# Fitting a nanobody to a RelE/StbE family toxin

We begin with a 119-residue nanobody modelled against a bacterial addiction module toxin of the RelE/StbE family. It lies along a helix of the toxin, with CDR3 reaching across to the N-terminal strand and CDR2 meeting the loop beyond the helix. Every structure and binding outcome here is a computer prediction, not a measurement.

The target: MRKIEHTGQFKRDYKRETKGPHRQTLQSDFVAIVTALAHDQVLADKHHDHSLSGDWKDHRDCHVKPDLVLIYRKPDDNVLQLVRLGSHSELGL

The starting nanobody: QVQLQESGGGLVQAGGSLRLSCAASGISLSDGTIAWYRQTPGKQRERIAIILPDGRISYVDSVKGRFTISRDDAKNTMYLQMNSLIPEDTAVYYCNLYMLYGLLYLNFWGRGTQVTVSS

Folding the sequences together gives this model.
Amino acid sequence: MRKIEHTGQFKRDYKRETKGPHRQTLQSDFVAIVTALAHDQVLADKHHDHSLSGDWKDHRDCHVKPDLVLIYRKPDDNVLQLVRLGSHSELGL
Amino acid sequence: QVQLQESGGGLVQAGGSLRLSCAASGISLSDGTIAWYRQTPGKQRERIAIILPDGRISYVDSVKGRFTISRDDAKNTMYLQMNSLIPEDTAVYYCNLYMLYGLLYLNFWGRGTQVTVSS
């Protein structure tokens, strides 16, 4: 299992989302995705996991909900870094 | 205090079977992700079987079709059924419980049980 790290901005994003429209299911949806990523398992197709480009080079995007996006990266074989969590609009996507 | 305890290891001839058990106390297995790992001397622990939060079960290729991970929530115990054992399966086997609660990540390990497969 990869060591999980979060950026300071991710921590703020997560706290915001615990009070947002997704608060009722955030814990369960987030656990499923992050656990799969930390164990190098392929995400279900509904999460639309894919690479990003441009300003987000070397990062990946997956959908926790249709308009709740997790931006993450795997900088080496041992780390999962959670970078951002928010709507497409919030994240400028 | 949280404790995971493996049992069922030992010496077995090639082609034989073993069932490993891991009893949990101080925490419920139903709240987390369960896995089995193994380690040979001089190598890192290898995850060989996992039950993911969505119920999907995954195995590494070297054990797929021979090993089965399962759980019994009423007994708060996870299992590894190992069939068609080969000498390369010789290792210390560890049970693992992983939990994510908010941003808190909890990772618990058993002490390990030796499995030795003789030719």

Numbering is sequential along each chain, not by an antibody scheme. In CDR3, Tyr98 rests on the target's Met1, Thr35 and His39, and Leu100 on its Phe30, Val31 and Val34. The binder's Leu103 nestles among target His6, Lys11, Tyr14 and Phe30, while its Tyr105 meets target Ile4 and His6. The CDR3 backbone hydrogen-bonds to target Gln27.

Elsewhere, binder Thr33 and Pro53 touch the helix, and binder Arg47 and Ile50 lean on target His39. In CDR2, Arg56 and Ser58 hydrogen-bond to the target's loop. Each mutant is built from the best design so far, the incumbent, and compared with it.

## Ser28→Thr, Arg56→Ser and Met99→Tyr

The thing to know about these three mutations is that they are predicted to weaken the interaction, so we keep the starting design. Binder positions 28 and 99 make no lasting contact before or after. Arg56, however, hydrogen-bonds to the backbone of target Val42, and the much shorter serine does not. That is a plausible cause, though other contacts also slip, including binder Leu103 against target Phe30.

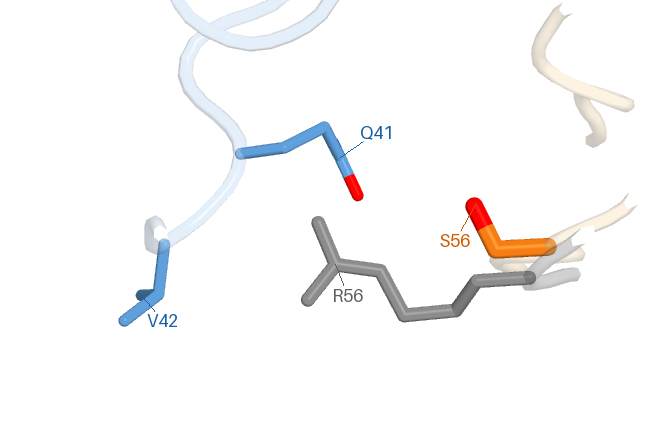
Arg56→Ser near target Gln41 and Val42, with the old side chain gray, the new one orange and target residues blue. Dashes in these pictures mark polar contacts in a single prediction; the text goes by what most predictions agree on, which may be fewer bonds.

## Ile50→Leu, Arg56→Phe and Ser58→Lys

In comparison to the incumbent, this mutant shows a large loss of predicted affinity and is dropped. The original residues engage target His39, Val42 and Gln41, respectively. Phenylalanine cannot supply arginine's hydrogen bond, and lysine is much longer than serine. But the mutant cannot be placed reliably, so we have no new contacts to read.

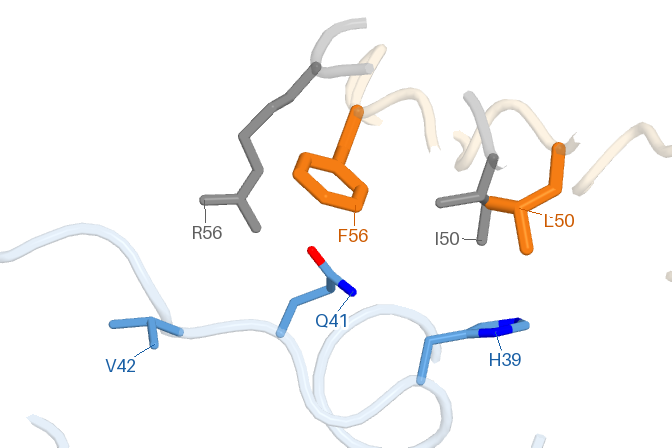
Arg56→Phe and Ile50→Leu with target His39, Gln41 and Val42.

## Ile50→Gln and Leu103→Phe

Note that this pair is expected to weaken the complex greatly, and the incumbent stays. Glutamine brings a polar group where isoleucine lay against target His39. Phenylalanine brings a rigid ring where leucine fitted beside target Tyr14 and Phe30. Either could disturb the fit, and with no trustworthy pose we cannot say which.

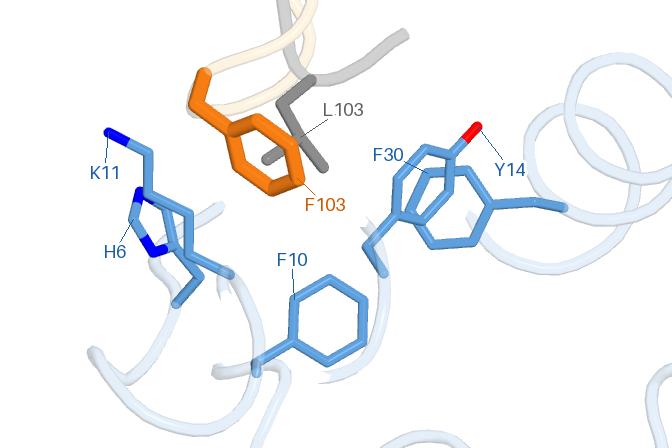
Leu103→Phe among target His6, Phe10, Lys11, Tyr14 and Phe30.

## Leu100→Met and Leu104→Asn

Within CDR3, these mutations favor predicted binding, and both enter the new incumbent. Met100 keeps leucine's contacts with target Phe30, Val31 and Val34, and its backbone bond to target Gln27. Binder position 104 has no steady partner either way. The contacts therefore leave the gain unexplained. Perhaps flexible methionine settles better on this hydrophobic patch, or asparagine better suits a position outside the interface.

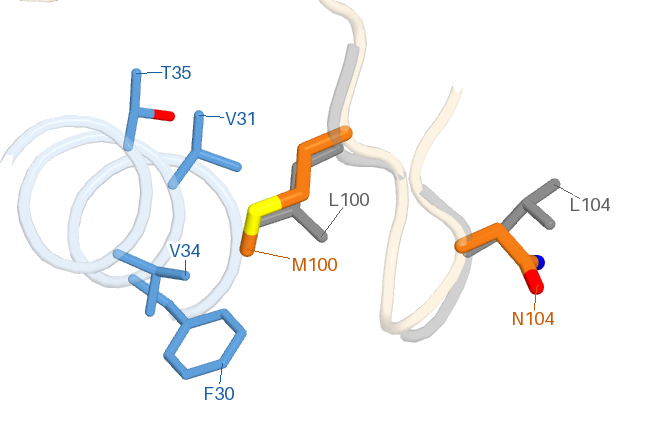
Leu100→Met and Leu104→Asn with target Phe30, Val31, Val34 and Thr35.

## Thr33→Glu and Pro53→Met

What matters about this pair is that it sharply weakens the modelled interaction, so neither mutation stays. Glu33 still touches target Thr35 and adds a hydrogen bond to target His39. Met53 trades target Ala32 and Thr35 for Val31. Meanwhile, binder Arg47 and Ile50 lose their hold on target His39. The new bond seems to come at the expense of a better arrangement around that histidine.

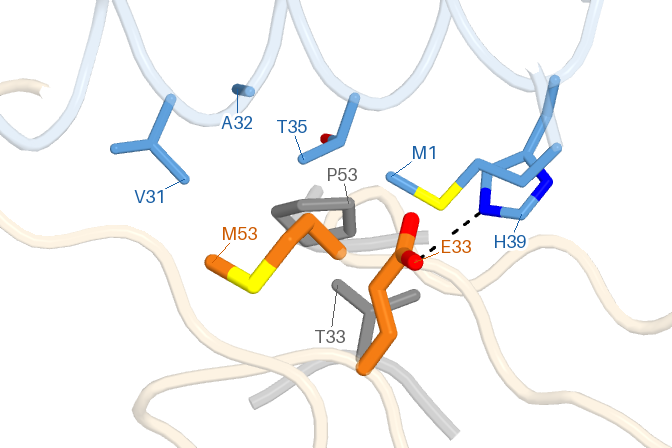
Pro53→Met and Thr33→Glu with target Met1, Val31, Ala32, Thr35 and His39.

## Pro53→Asn, Tyr101→Lys and Asn107→Val

Compared with the incumbent, the binder carrying these three shows a gain in predicted affinity and takes its place. Asn53 only grazes the helix, and position 101 still just brushes target Gln27. Val107, though, settles against target Met1, which asparagine hardly reached. Binder Tyr37 and Tyr105 gain hydrogen bonds to the backbones of target Met1 and Ile4, respectively, although binder Met100 loses its bond to target Gln27. A nonpolar neighbor for the target's methionine may help secure its N-terminal segment.

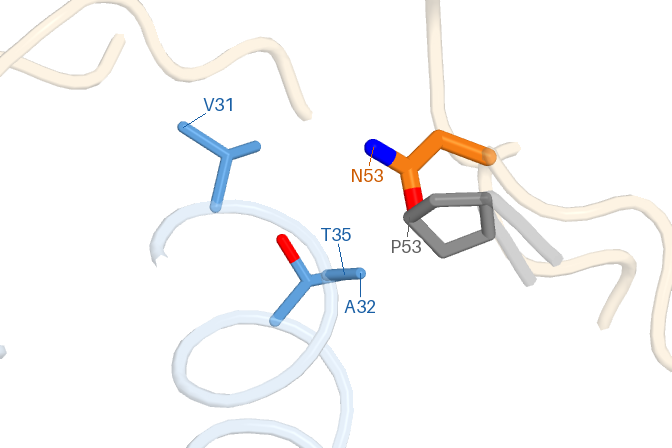
Pro53→Asn beside target Val31, Ala32 and Thr35.

## Ile50→Tyr, Tyr98→Trp and Tyr105→Pro

These mutations are expected to weaken the complex severely, and we leave them behind. Trp98 keeps tyrosine's partners and adds target Ala38, while Tyr50 leaves target His39 to bond with Gln41. Pro105, lacking both an aromatic ring and a backbone NH, gives up target Met1 and the bond to target Ile4. Binder Tyr37 and Arg47 also lose their bonds to the target backbone. Those losses probably outweigh the additions.

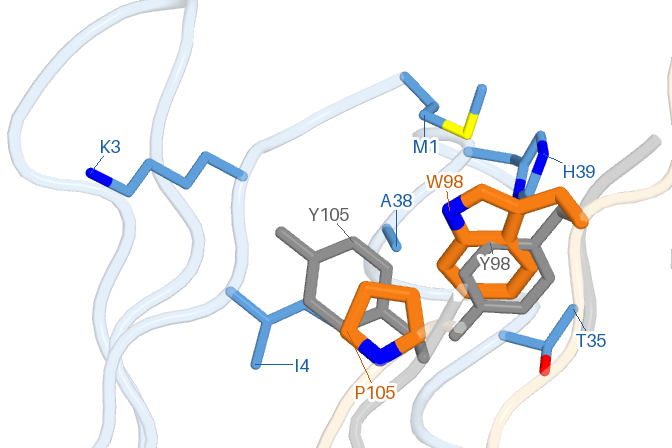
Tyr98→Trp and Tyr105→Pro with target Met1, Lys3, Ile4, Thr35, Ala38 and His39.

## Met100→Leu and Lys101→Glu

This pair in CDR3 disfavors computed binding, so Met100 and Lys101 remain. Leucine holds target Val31 and Val34 but misses Phe30, and contacts from binder Tyr98 and Tyr105 to target Ile4 fall away. This again hints at a preference for methionine. Still, the charge reversal at 101 could contribute, even though both residues only skim target Gln27.

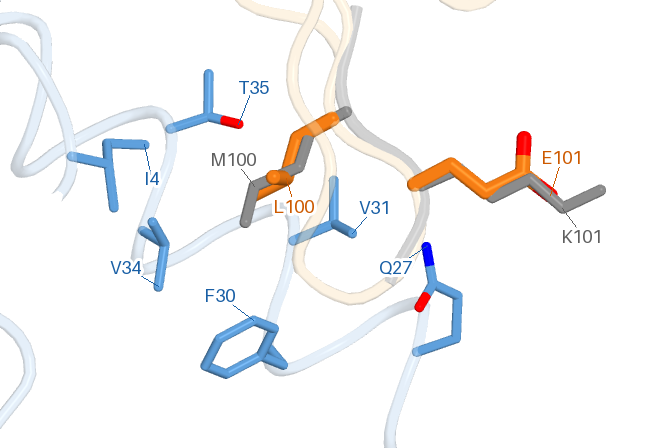
Met100→Leu and Lys101→Glu with target Ile4, Gln27, Phe30, Val31, Val34 and Thr35.

## Asp54→Thr and Tyr98→Phe

The thing to know about this pair is that it strengthens the predicted interaction, and both mutations carry forward. Thr54 rests on target Ala32, where aspartate had no stable contact. Phe98 keeps target Met1, Ile4, Thr35 and His39, so tyrosine's hydroxyl appears dispensable. Binder Leu103 also picks up target Lys11 again. Both mutations reduce polarity, which may suit these surfaces, but we cannot divide the credit.

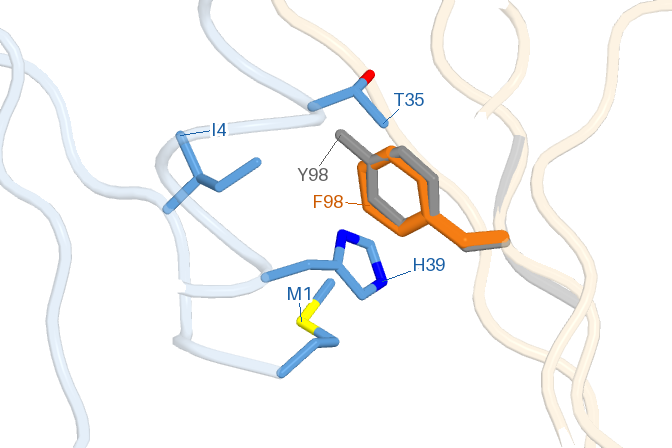
Tyr98→Phe with target Met1, Ile4, Thr35 and His39.

## Thr33→Ile and Thr54→Leu

Against the incumbent, this mutant shows a steep loss of computed affinity and is set aside. Ile33 still meets target Thr35, but Leu54 loses target Ala32. Binder Phe98 lets go of target Ile4, and binder Tyr105 exchanges its Met1 contact and Ile4 bond for the target's His6. Larger side chains along the helix may shift how CDR3 sits.

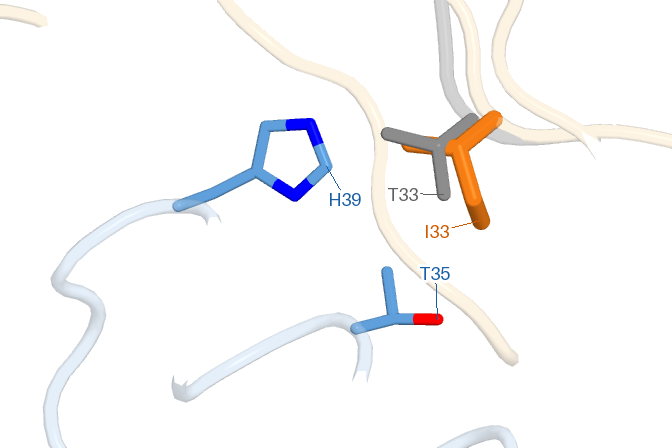
Thr33→Ile beside target Thr35 and His39.

## Leu29→Ile and Ser30→Ile

Note that these mutations are expected to leave the complex about as stable as before, and the incumbent stands. Neither CDR1 position holds a steady contact before or after, which probably explains the indifference.

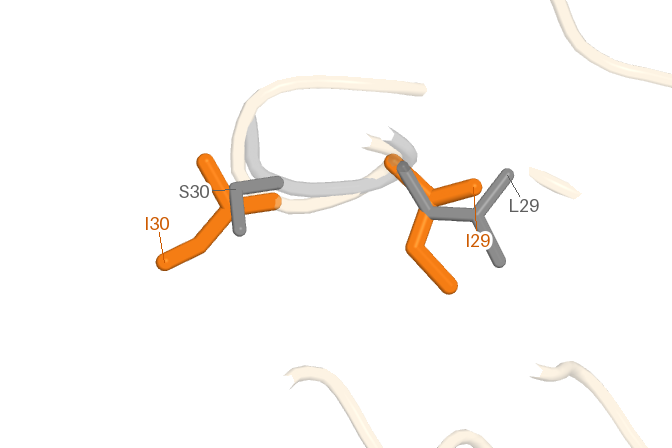
Leu29→Ile and Ser30→Ile, with no target residue near enough to draw.

## Thr33→Val and Leu103→Lys

Within the binding region, this pair strongly disfavors predicted binding and is discarded. The nanobody adopts a different pose, with position 33 moving from target Thr35 to Gln27. Leu103 had been surrounded by target His6, Phe10, Lys11, Tyr14 and Phe30, whereas lysine makes only a backbone-to-backbone bond with that histidine. A positive charge is probably unwelcome in a largely aromatic pocket beside another lysine, though losing the Thr33 hydroxyl may matter too.

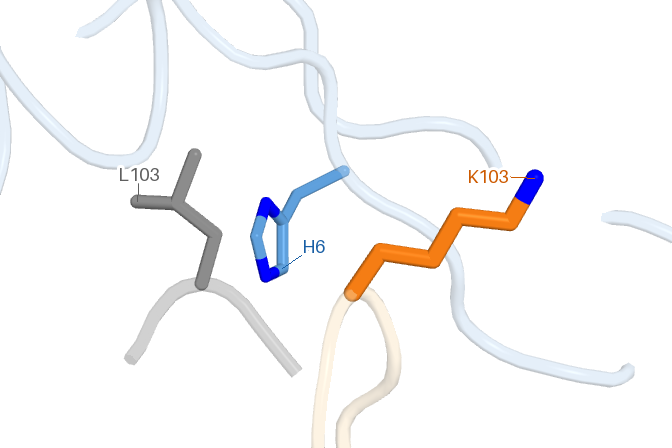
Leu103→Lys beside target His6, with the old binder laid onto the new pose.

## Asn53→Gly and Phe98→Tyr

The point about these two is that they weaken the modelled interaction, so neither is kept. Glycine gives up asparagine's faint touch on target Val31, Ala32 and Thr35, and may loosen CDR2. Tyr98 retains target Met1, Thr35 and His39 but loses Ile4. This fits a preference for phenylalanine without proving one, since tyrosine reached target Ile4 in an earlier incumbent.

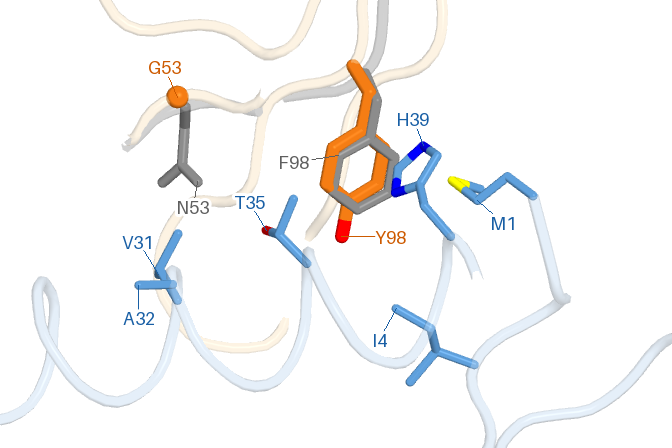
Phe98→Tyr and Asn53→Gly with target Met1, Ile4, Val31, Ala32, Thr35 and His39.

## Asp31→Gly and Ile34→Val

In comparison to the incumbent, this mutant shows essentially no change in predicted affinity and does not replace it. Neither the old nor the new residues engage the target steadily, so trimming these CDR1 side chains appears to cost little.

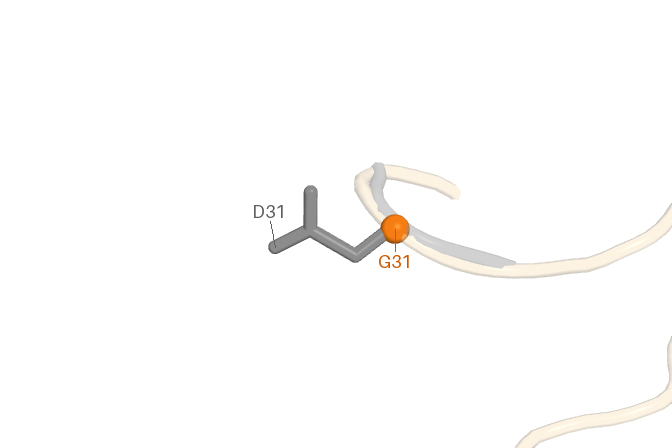
Asp31→Gly, with no target residue within drawing distance.

## Phe98→Pro and Tyr105→Arg

This pair is expected to make the complex far weaker, and the incumbent holds. Both mutations remove aromatic rings that cover target Met1 and Ile4, and proline also constrains the CDR3 backbone. No dependable pose emerges, so blaming the lost rings is an inference from the old contacts.

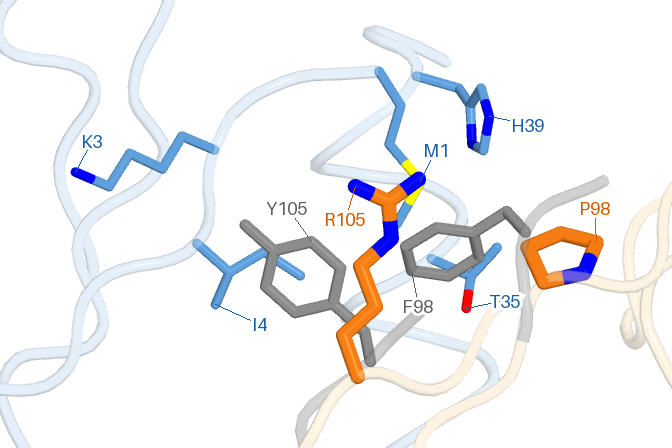
Phe98→Pro and Tyr105→Arg with target Met1, Lys3, Ile4, Thr35 and His39.

## Ser58→Arg, Phe98→Leu and Gly102→Arg

Across the binding region, these mutations heavily disfavor computed binding, and none is retained. Bulky arginines replace small residues that hydrogen-bond to target Gln41 and Gln27, while leucine removes the ring lying against target Met1, Ile4, Thr35 and His39. Crowding and lost packing are both plausible, but the mutant's placement is too uncertain to tell.

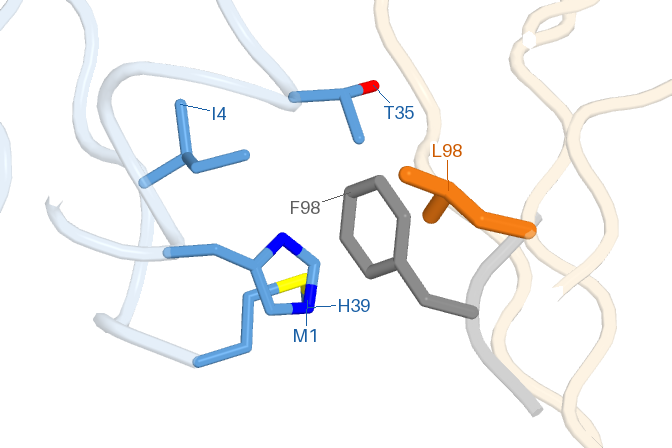
Phe98→Leu with target Met1, Ile4, Thr35 and His39.

## The best design and what this target wants

Here is the best design overall: QVQLQESGGGLVQAGGSLRLSCAASGISLSDGTIAWYRQTPGKQRERIAIILNTGRISYVDSVKGRFTISRDDAKNTMYLQMNSLIPEDTAVYYCNLFMMKGLNYLVFWGRGTQVTVSS

It carries Pro53→Asn, Asp54→Thr, Tyr98→Phe, Leu100→Met, Tyr101→Lys, Leu104→Asn and Asn107→Val. It is predicted to bind far better than the start, with a confidently modelled interface.

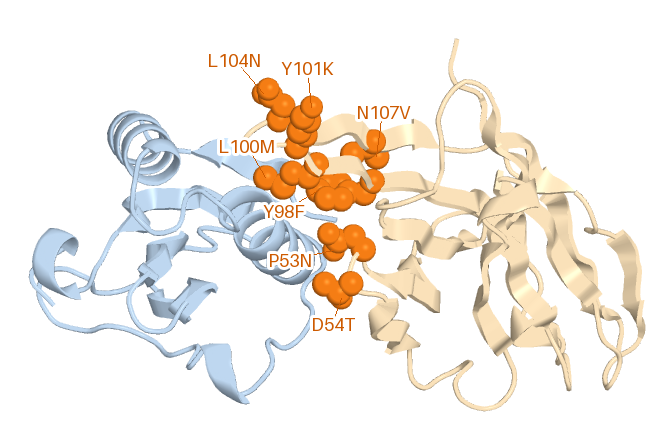
The whole final complex, with the target pale blue, the binder pale orange and side chains that differ from the start as orange spheres.

The predictions favor a hydrophobic CDR3 face spanning the target's helices and N-terminal strand. That means phenylalanine at binder position 98, flexible methionine at 100 over target Ile4, Val31 and Val34, and leucine at 103 in the aromatic pocket. Binder Tyr105 and Val107 cover target Met1.

They also favor hydrogen bonds around that core. Binder Tyr37, Tyr105, Arg47 and Arg56 reach the target backbone at Met1, Ile4, His39 and Val42, respectively, while binder Ser58 and Gly102 engage target Gln41 and Gln27. Along the helix, the preferred binder has compact threonines at 33 and 54, and isoleucine at 50 against target His39.

Because the mutations always come in groups, each preference is an inference. Binder positions 29 to 31 and 34 tolerate the substitutions tried. The predictions argue against a charged or bulkier residue at 103, losing the rings at 98 and 105, replacing Arg56, enlarging the threonines, and gaining a new contact at the cost of those already surrounding target His39.